# Mutations in a nanobody designed against an archaeal ArsR family regulator

A tryptophan stands out in the chosen site on the target, an ArsR family transcriptional regulator from a Thermoprotei archaeon. It lies on a largely helical surface, in the company of several leucines and a glutamate. The binder is a 120-residue nanobody (VHH). Nothing here comes from a measurement: structures and outcomes alike are computed predictions.

Target sequence: MSEEYSRLVGNIALREIINSLKSGEKTVNAIVEDLKKVSPSGITPLAVELYLWLLQQKGYVQAKGSGPNATYTITDKWKELESKAAK

Starting nanobody: QVQLQESGGGLVQPGGSLRLSCAASGSTSRIPIMGWYRQAPGKQREQVATISRIGIAEYADSVKGRFTISRDNAKNTVYLQMNSLKPEDTAVYYCNALVLLSLLSFKDSWGQGTQVTVSS

The two are predicted to dock like this:
């Protein structure tokens, strides 16, 4: 049972950002477009980047490049956390 | 503990320009967002512009096209370039930093404010 996993996926925006990245590497803007499909209001590029920054600090997401066109991927650390919580 | 120090305010004629600066000091590694807010007499404090560590910015509609926010992460400093100033831009301008306290808990840190006066 992972308390950290539960806190992270309990945040709807974080959960949906992770779900967006499960299909591959994406920019902030691409993630914003995915989130519009499931929640057409309430999420901005700034908010998405804030949550990506949080995930990076924990090692759950990594960035390639810099600036507004940086792309993001889920790390093996996140996949291990998620697998551990599913048991 | 994050301390914010503004500079660059003053008196300017309509159509003029000013550049505000705000340096953050203290525990600065946990500041994902910085920005500028303003408060005119008798009004509520309002967002002017905010910016992430990678340069994604948001602006109030009233300042779009005239103001530009930028951020130097190495100096922990945020800037507001204000062009085409109007009397309605007259306000105290406050620097803001959003500071991460724990996994999903944030606190706003505020500067003391700098007066911008656009005389007409």
């Amino acid at each position: 049972m992972s308390e950290e996993y539960s806190r992270l996926v309990g945040n709807i925006a974080l959960r949906e950002i992770i779900n967006s990245l499960k299909s591959g590497e994406k920019t902030v803007n691409a993630i914003v477009e995915d989130l519009k499909k499931v929640s057409p209001s309430g999420i901005t590029p700034l908010a998405v980047e804030l949550y990506l920054w949080l995930l990076q600090q924990k090692g759950y997401v990594q960035a390639k490049g810099s600036g507004p066109n940086a792309t993001y991927t889920i790390t093996d650390k996140w996949k291990e956390l998620e697998s551990k919580a599913a048991k | 503990q994050v301390q914010l120090q503004e500079s660059g305010g003053g008196l300017v004629q309509p159509g003029g320009s000013l550049r505000l600066s705000c340096a953050a000091s203290g525990s600065t590694s946990r500041i994902p967002i910085m920005g500028w807010y303003r408060q005119a007499p008798g009004k509520q404090r309002e967002q002017v512009a905010t910016i992430s560590r990678i340069g994604i910015a948001e602006y109030a509609d009233s300042v779009k096209g005239r103001f530009t926010i930028s951020r130097d992460n190495a100096k922990n400093t945020v800037y507001l370039q204000m062009n085409s100033l109007k009397p309605e831009d007259t306000a105290v301008y406050y620097c803001n930093a959003l500071v991460l306290l724990s996994l999903l808990s944030f606190k706003d840190s505020w500067g003391q404010g700098t007066q911008v006066t656009v005389s007409s």

Residues are numbered sequentially along each chain, without an antibody numbering scheme. In the starting model, the target's Trp53 is touched by all three binding loops of the nanobody, through Pro32 in CDR1, Arg53 in CDR2 and Leu100 in CDR3. Each variant is compared with its parent, the best design up to that point.

## 1. S52D

Under the S52D variant, interaction with the target is predicted to be strongly disfavoured. Ser52 in CDR2 lies against the target's Glu49, and with aspartate there the nanobody has no reliable placement. Repulsion between two neighbouring carboxylates is a plausible cause. Serine stays.

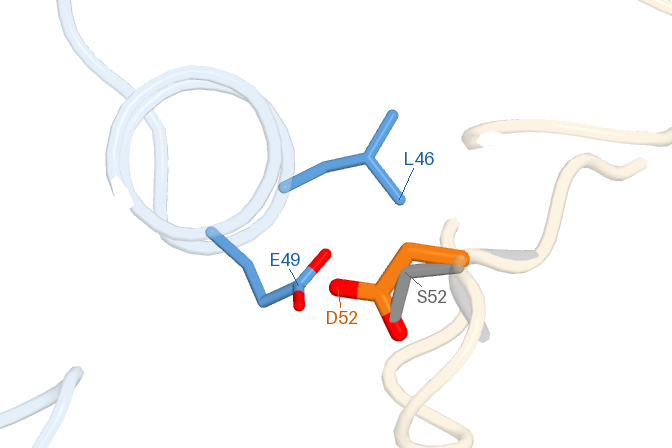
S52D laid onto the parent's pose near target Leu46 and Glu49, with the old side chain gray, the new one orange and target residues blue. Here and below, any dashes link polar atoms that lie close in one sampled model; the text follows the consensus of the predictions, so the two can differ.

## 2. R30G

Applied to the parent, R30G heavily disfavours modelled binding. Arg30 in CDR1 only grazes the target's Trp53, yet the glycine variant yields no convincing complex. So small a contact does not explain the loss, although glycine may make the loop too flexible. The mutation is dropped.

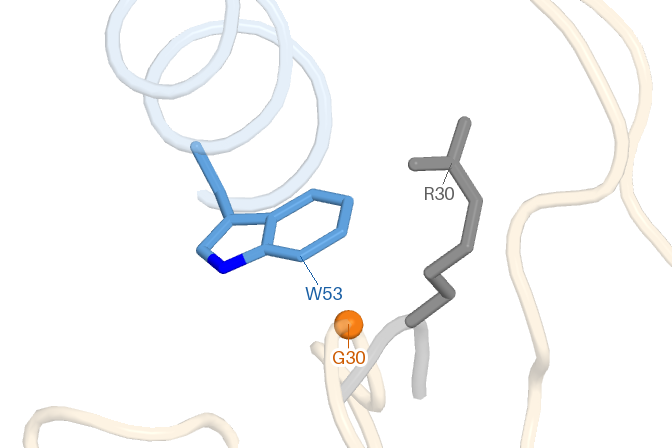
R30G beside the target's Trp53.

## 3. L98A

If L98A is made, predicted binding is far poorer. Leu98 in CDR3 rests on the target's Leu50, and with alanine the binding mode becomes uncertain. A methyl group is probably too short to maintain this hydrophobic contact, and the parent keeps its leucine.

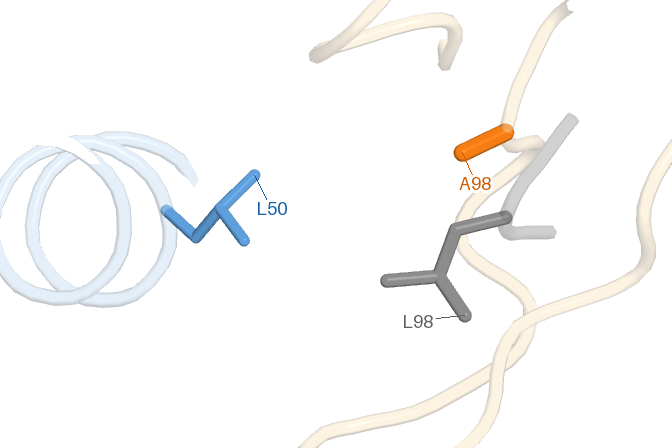
L98A beside the target's Leu50.

## 4. L100M

With L100M, the target is expected to find the nanobody a much looser partner. Leu100 in CDR3 lies against the target's Trp53, whereas the methionine variant cannot be placed with confidence. Both residues are hydrophobic, so the slimmer, more flexible methionine may simply offer the indole a poorer surface. The parent is unchanged.

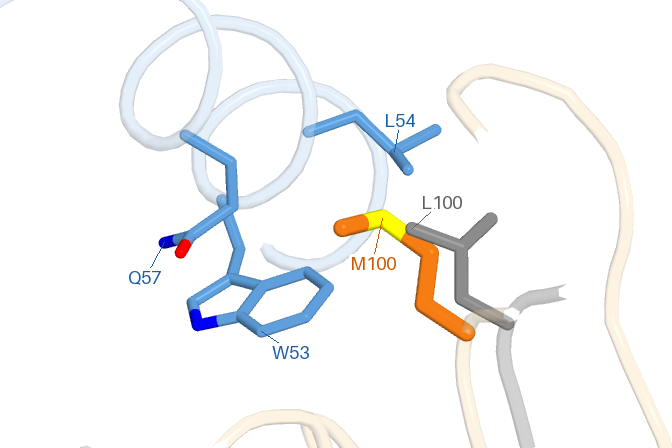
L100M with target residues Trp53, Leu54 and Gln57.

## 5. R53N

Following R53N, the nanobody is predicted to bind far more weakly. Its Arg53 in CDR2 leans on the target's Trp53, and asparagine leaves no well-defined complex. Arginine can lay a long side chain and a flat, charged tip against an aromatic ring, which the short amide presumably cannot match. Arginine is retained.

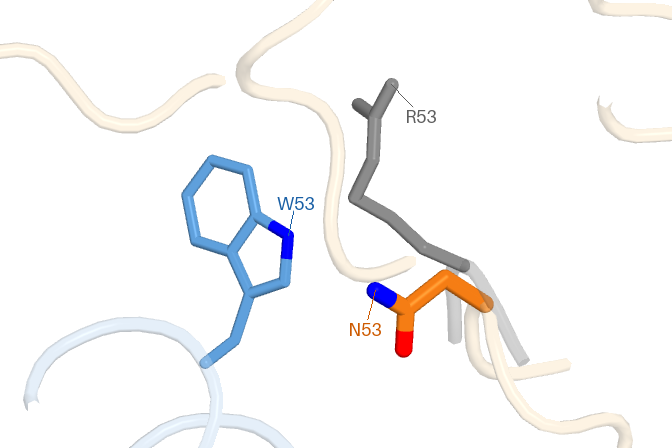
The nanobody's R53N mutation beside the target's Trp53.

## 6. P32L

The thing to know about P32L is that it greatly weakens the modelled interaction. Pro32 in CDR1 touches both Leu50 and Trp53 of the target, but the leucine variant finds no dependable orientation. Leucine may crowd this spot or release a loop shape that proline holds. Proline stays.

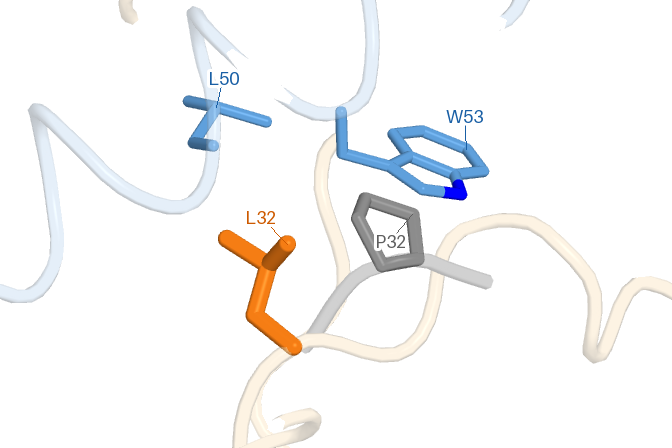
P32L with target residues Leu50 and Trp53.

## 7. I54A

Under the I54A variant, interaction with the target is predicted to be favoured. Alanine at this CDR2 position keeps isoleucine's contacts with the target's Glu49 and Gly67, and the nanobody's Ser52 gains a hydrogen bond to Glu49. Removing bulk seems to let the loop settle more comfortably around the glutamate. This variant becomes the parent.

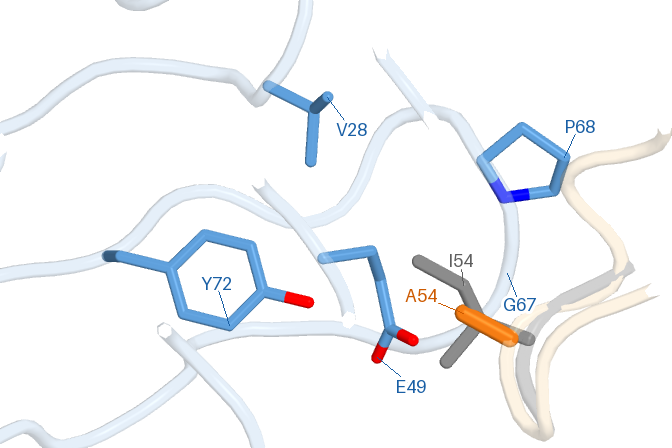
I54A among target residues Val28, Glu49, Gly67, Pro68 and Tyr72.

## 8. P32F

Applied to the new parent, P32F strongly disfavours computed binding. Proline's contacts with the target's Leu50 and Trp53 give way to an uncertain complex, despite the chance of pairing two aromatic rings. Together with P32L, this suggests that compactness or backbone restraint matters more here than hydrophobic area. The mutation is discarded.

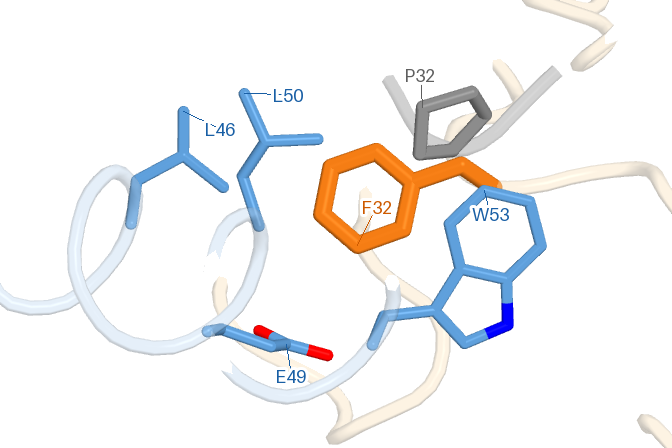
P32F with target residues Leu46, Glu49, Leu50 and Trp53.

## 9. L100W

If L100W is made, binding is expected to be better. Leucine at this CDR3 position contacts only the target's Trp53, while tryptophan also reaches Gln57 and Lys58. The broad, rigid ring apparently covers the helix better than either leucine or methionine.

The gain comes even though the nanobody's Ser52 loses its hydrogen bond to target Glu49, and its Leu104 loses contact with target Leu54. L100W is carried forward with I54A.

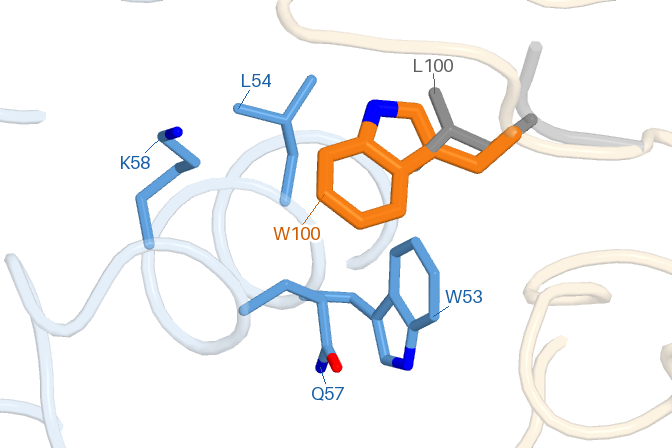
L100W with target residues Trp53, Leu54, Gln57 and Lys58.

## 10. L103Y

With L103Y engineered into it, the nanobody is predicted to be a looser partner. In the parent, Leu103 in CDR3 nestles against the target's Glu4, Arg7 and Leu8. Tyrosine merely brushes Arg7, Leu54 and Lys58, and the nanobody's Trp100 trades target Lys58 for Leu54. The longer, flatter side chain probably fits the target's N-terminal helix poorly. Leucine is kept.

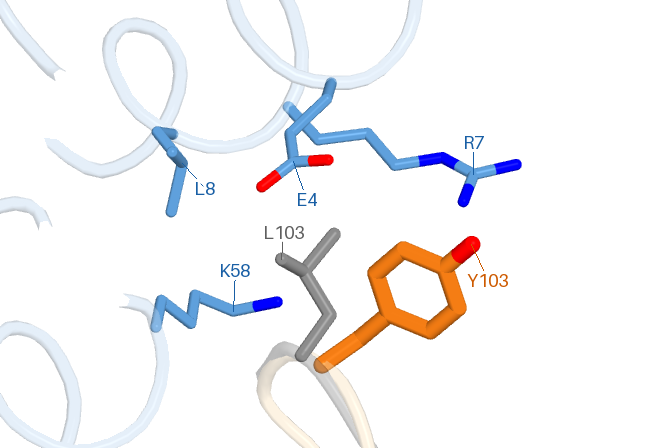
L103Y with target residues Glu4, Arg7, Leu8 and Lys58.

## 11. L98N

Following L98N, the nanobody binds much more weakly in the model. Leu98 meets the target's Leu50, but asparagine makes no lasting contact with the target. The losses with both a small residue and a polar one suggest that this position needs nonpolar bulk. The parent stands.

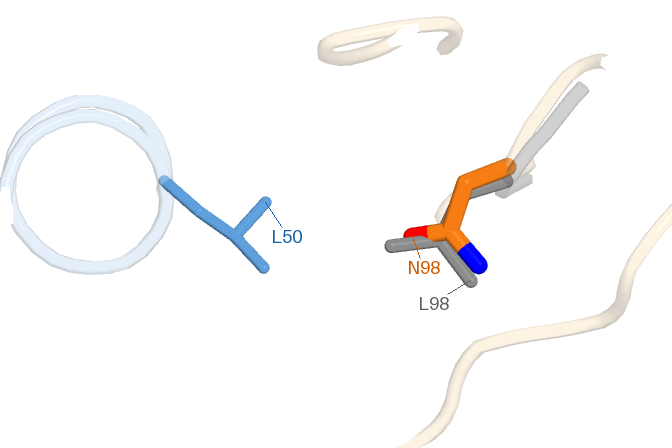
L98N beside the target's Leu50.

## 12. S52G

The main point about S52G is that it strengthens the predicted interaction. Serine rests on the target's Glu49, whereas glycine only skims Leu46 and Glu49. The new contacts appear next door, where the backbones of the nanobody's Arg53 and Ala54 both form hydrogen bonds to Glu49.

Removing the side chain probably lets the carboxylate approach the main-chain amides of CDR2. S52G joins I54A and L100W in the parent.

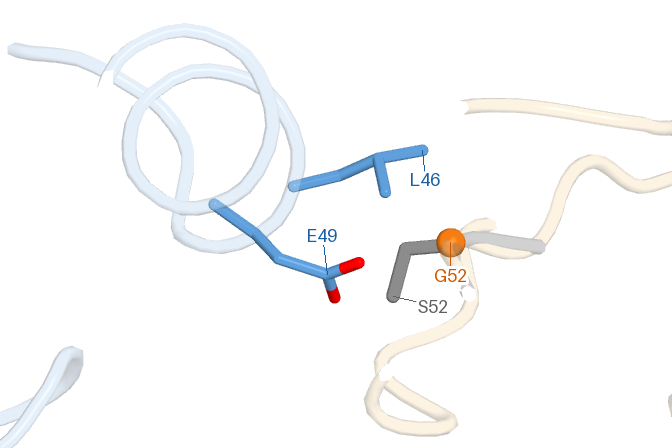
S52G with target residues Leu46 and Glu49.

## 13. I56F

Under the I56F variant, the computed interaction is essentially unaffected. Isoleucine and phenylalanine at this CDR2 position contact the same target residues: Val28, Pro45, Leu46, Glu49 and Pro68. This mostly nonpolar patch appears to accept either shape without rewarding the larger one. The parent keeps isoleucine.

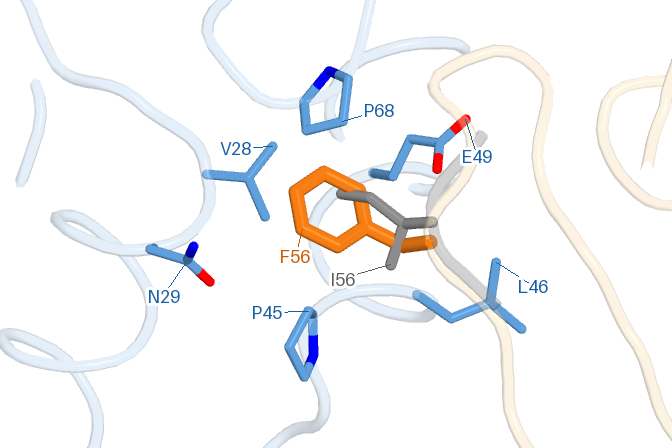
I56F among target residues Val28, Asn29, Pro45, Leu46, Glu49 and Pro68.

## 14. E58D

Applied to the parent, E58D is roughly neutral for predicted binding. Glu58 in CDR2 forms a hydrogen bond to the target's Thr44 and lies against Thr44 and Leu46, while the shorter aspartate just reaches Leu46. The lost bond seems to be worth little, perhaps because water can satisfy both groups. Glutamate remains.

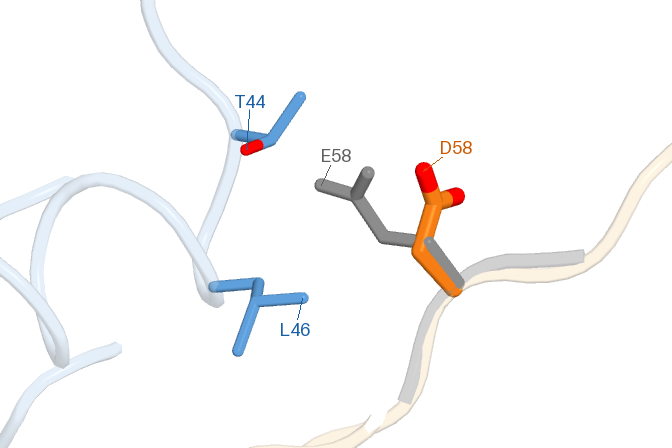
E58D with target residues Thr44 and Leu46.

## 15. I33V

If I33V is made, binding is expected to be comparable. Ile33 in CDR1 spans the target's Leu46 and Leu50, and valine keeps only Leu46. Leu50 is also covered by the parent's Pro32, Leu98 and Phe106, which may cushion the loss. The mutation is not adopted.

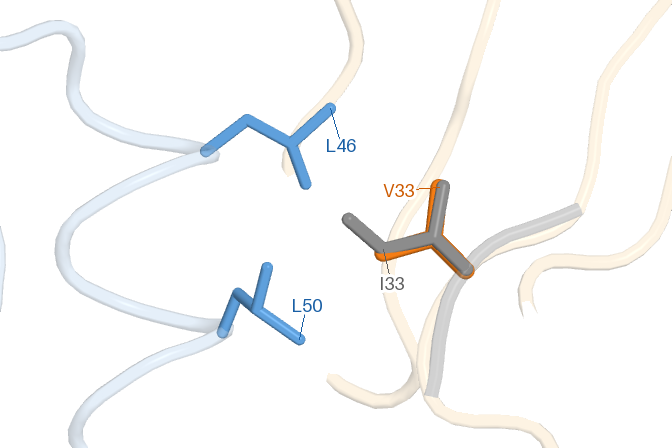
I33V with target residues Leu46 and Leu50.

## 16. F106V

With F106V, the target is predicted to find the nanobody much the same partner. Phe106 in CDR3 sits on the target's Leu50 and Leu54, whereas valine has no consistent contact. Meanwhile, the nanobody's Trp100 exchanges target Lys58 for Leu54, and its Leu104 picks up target Leu8. This repacking may compensate for the missing ring. Phenylalanine stays.

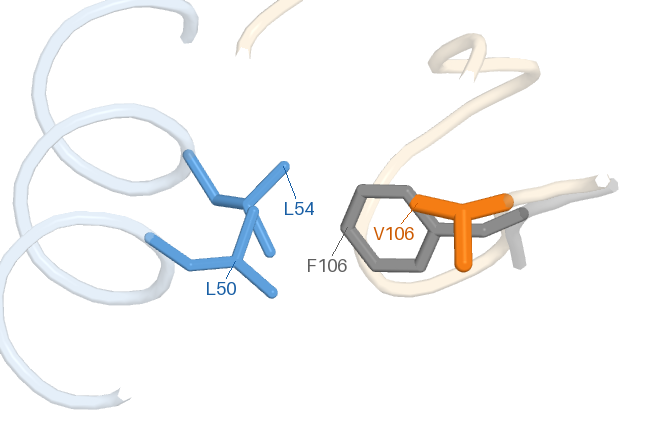
F106V with target residues Leu50 and Leu54.

## 17. L104S

Following L104S, the nanobody is expected to bind more weakly. Leu104 in CDR3 contacts the target's Leu14, while serine makes only a glancing contact with Leu54. The nanobody's Leu103 also loses target Glu4 and Arg7, and its Trp100 shifts from Lys58 to Leu54. Leucine may therefore help to seat this whole stretch of loop, and it is retained.

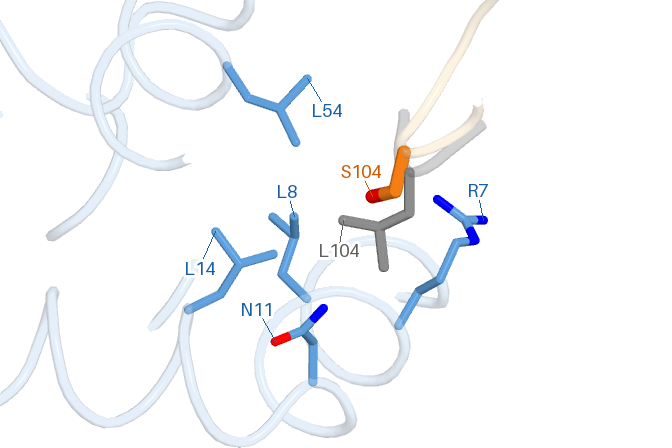
L104S among target residues Arg7, Leu8, Asn11, Leu14 and Leu54.

## 18. R30L

The thing to know about R30L is that it leaves the modelled interaction about where it was. Like arginine, leucine hardly reaches the target's Trp53. Set beside R30G, which is made in an earlier parent, this suggests that the charge is dispensable and that glycine's flexibility is the likelier problem. Arginine remains.

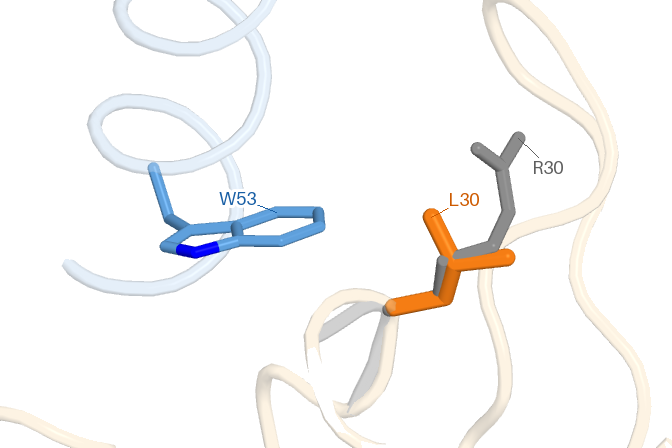
R30L beside the target's Trp53.

## 19. G52P

Under the G52P variant, interaction with the target is predicted to be sharply disfavoured. Proline makes fuller contact than glycine with the target's Leu46 and Glu49, and the backbone of the nanobody's Gly55 gains a hydrogen bond to Glu49. However, its Arg53 and Ala54 lose their backbone bonds to that glutamate, and Ala54 no longer rests against it. The ring probably obstructs the carboxylate or reshapes the loop. Glycine is kept.

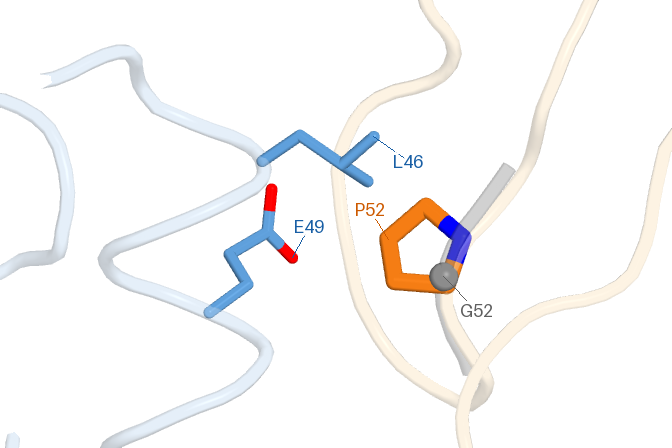
G52P with target residues Leu46 and Glu49.

## The best design

The best design is variant 12, which carries S52G, I54A and L100W. It is predicted to bind far better than the starting nanobody, and its interface is modelled with confidence.

Final sequence: QVQLQESGGGLVQPGGSLRLSCAASGSTSRIPIMGWYRQAPGKQREQVATIGRAGIAEYADSVKGRFTISRDNAKNTVYLQMNSLKPEDTAVYYCNALVWLSLLSFKDSWGQGTQVTVSS

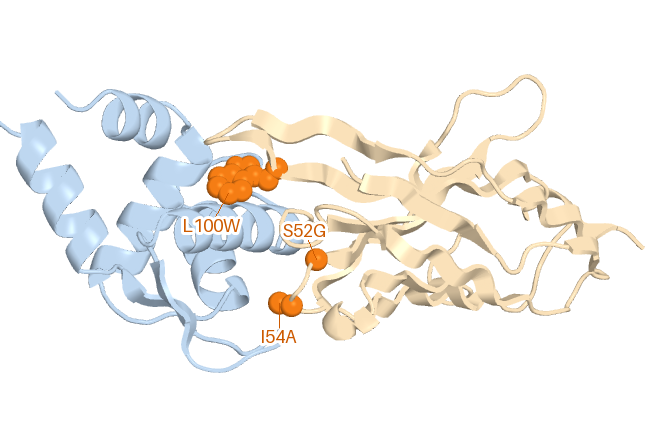
The whole final complex, with the target pale blue, the nanobody pale orange and the side chains that differ from the start as orange spheres.

## What this target wants from a binder

The predictions favour a binder that surrounds the target's Trp53 and Leu50 with well-fitted side chains. In this nanobody, that means a compact proline at position 32, a long arginine at 53, a nonpolar leucine at 98 and a broad tryptophan at 100. Leucines at 103 and 104 extend the interface to the target's Leu8 and Leu14.

Around the target's Glu49, the predictions favour small residues. With glycine at binder position 52 and alanine at 54, the CDR2 backbone forms hydrogen bonds to the glutamate, and these appear to be worth more than extra side-chain contact. Binder positions 30, 33, 56, 58 and 106 each tolerate a replacement made singly, so a visible contact is not always an essential one.

The modelled outcomes argue against aspartate or proline at binder position 52, bulky residues at 32, small or polar ones at 98, and glycine at 30. They also disfavour asparagine at 53 and methionine at 100 and, less severely, tyrosine at 103 and serine at 104.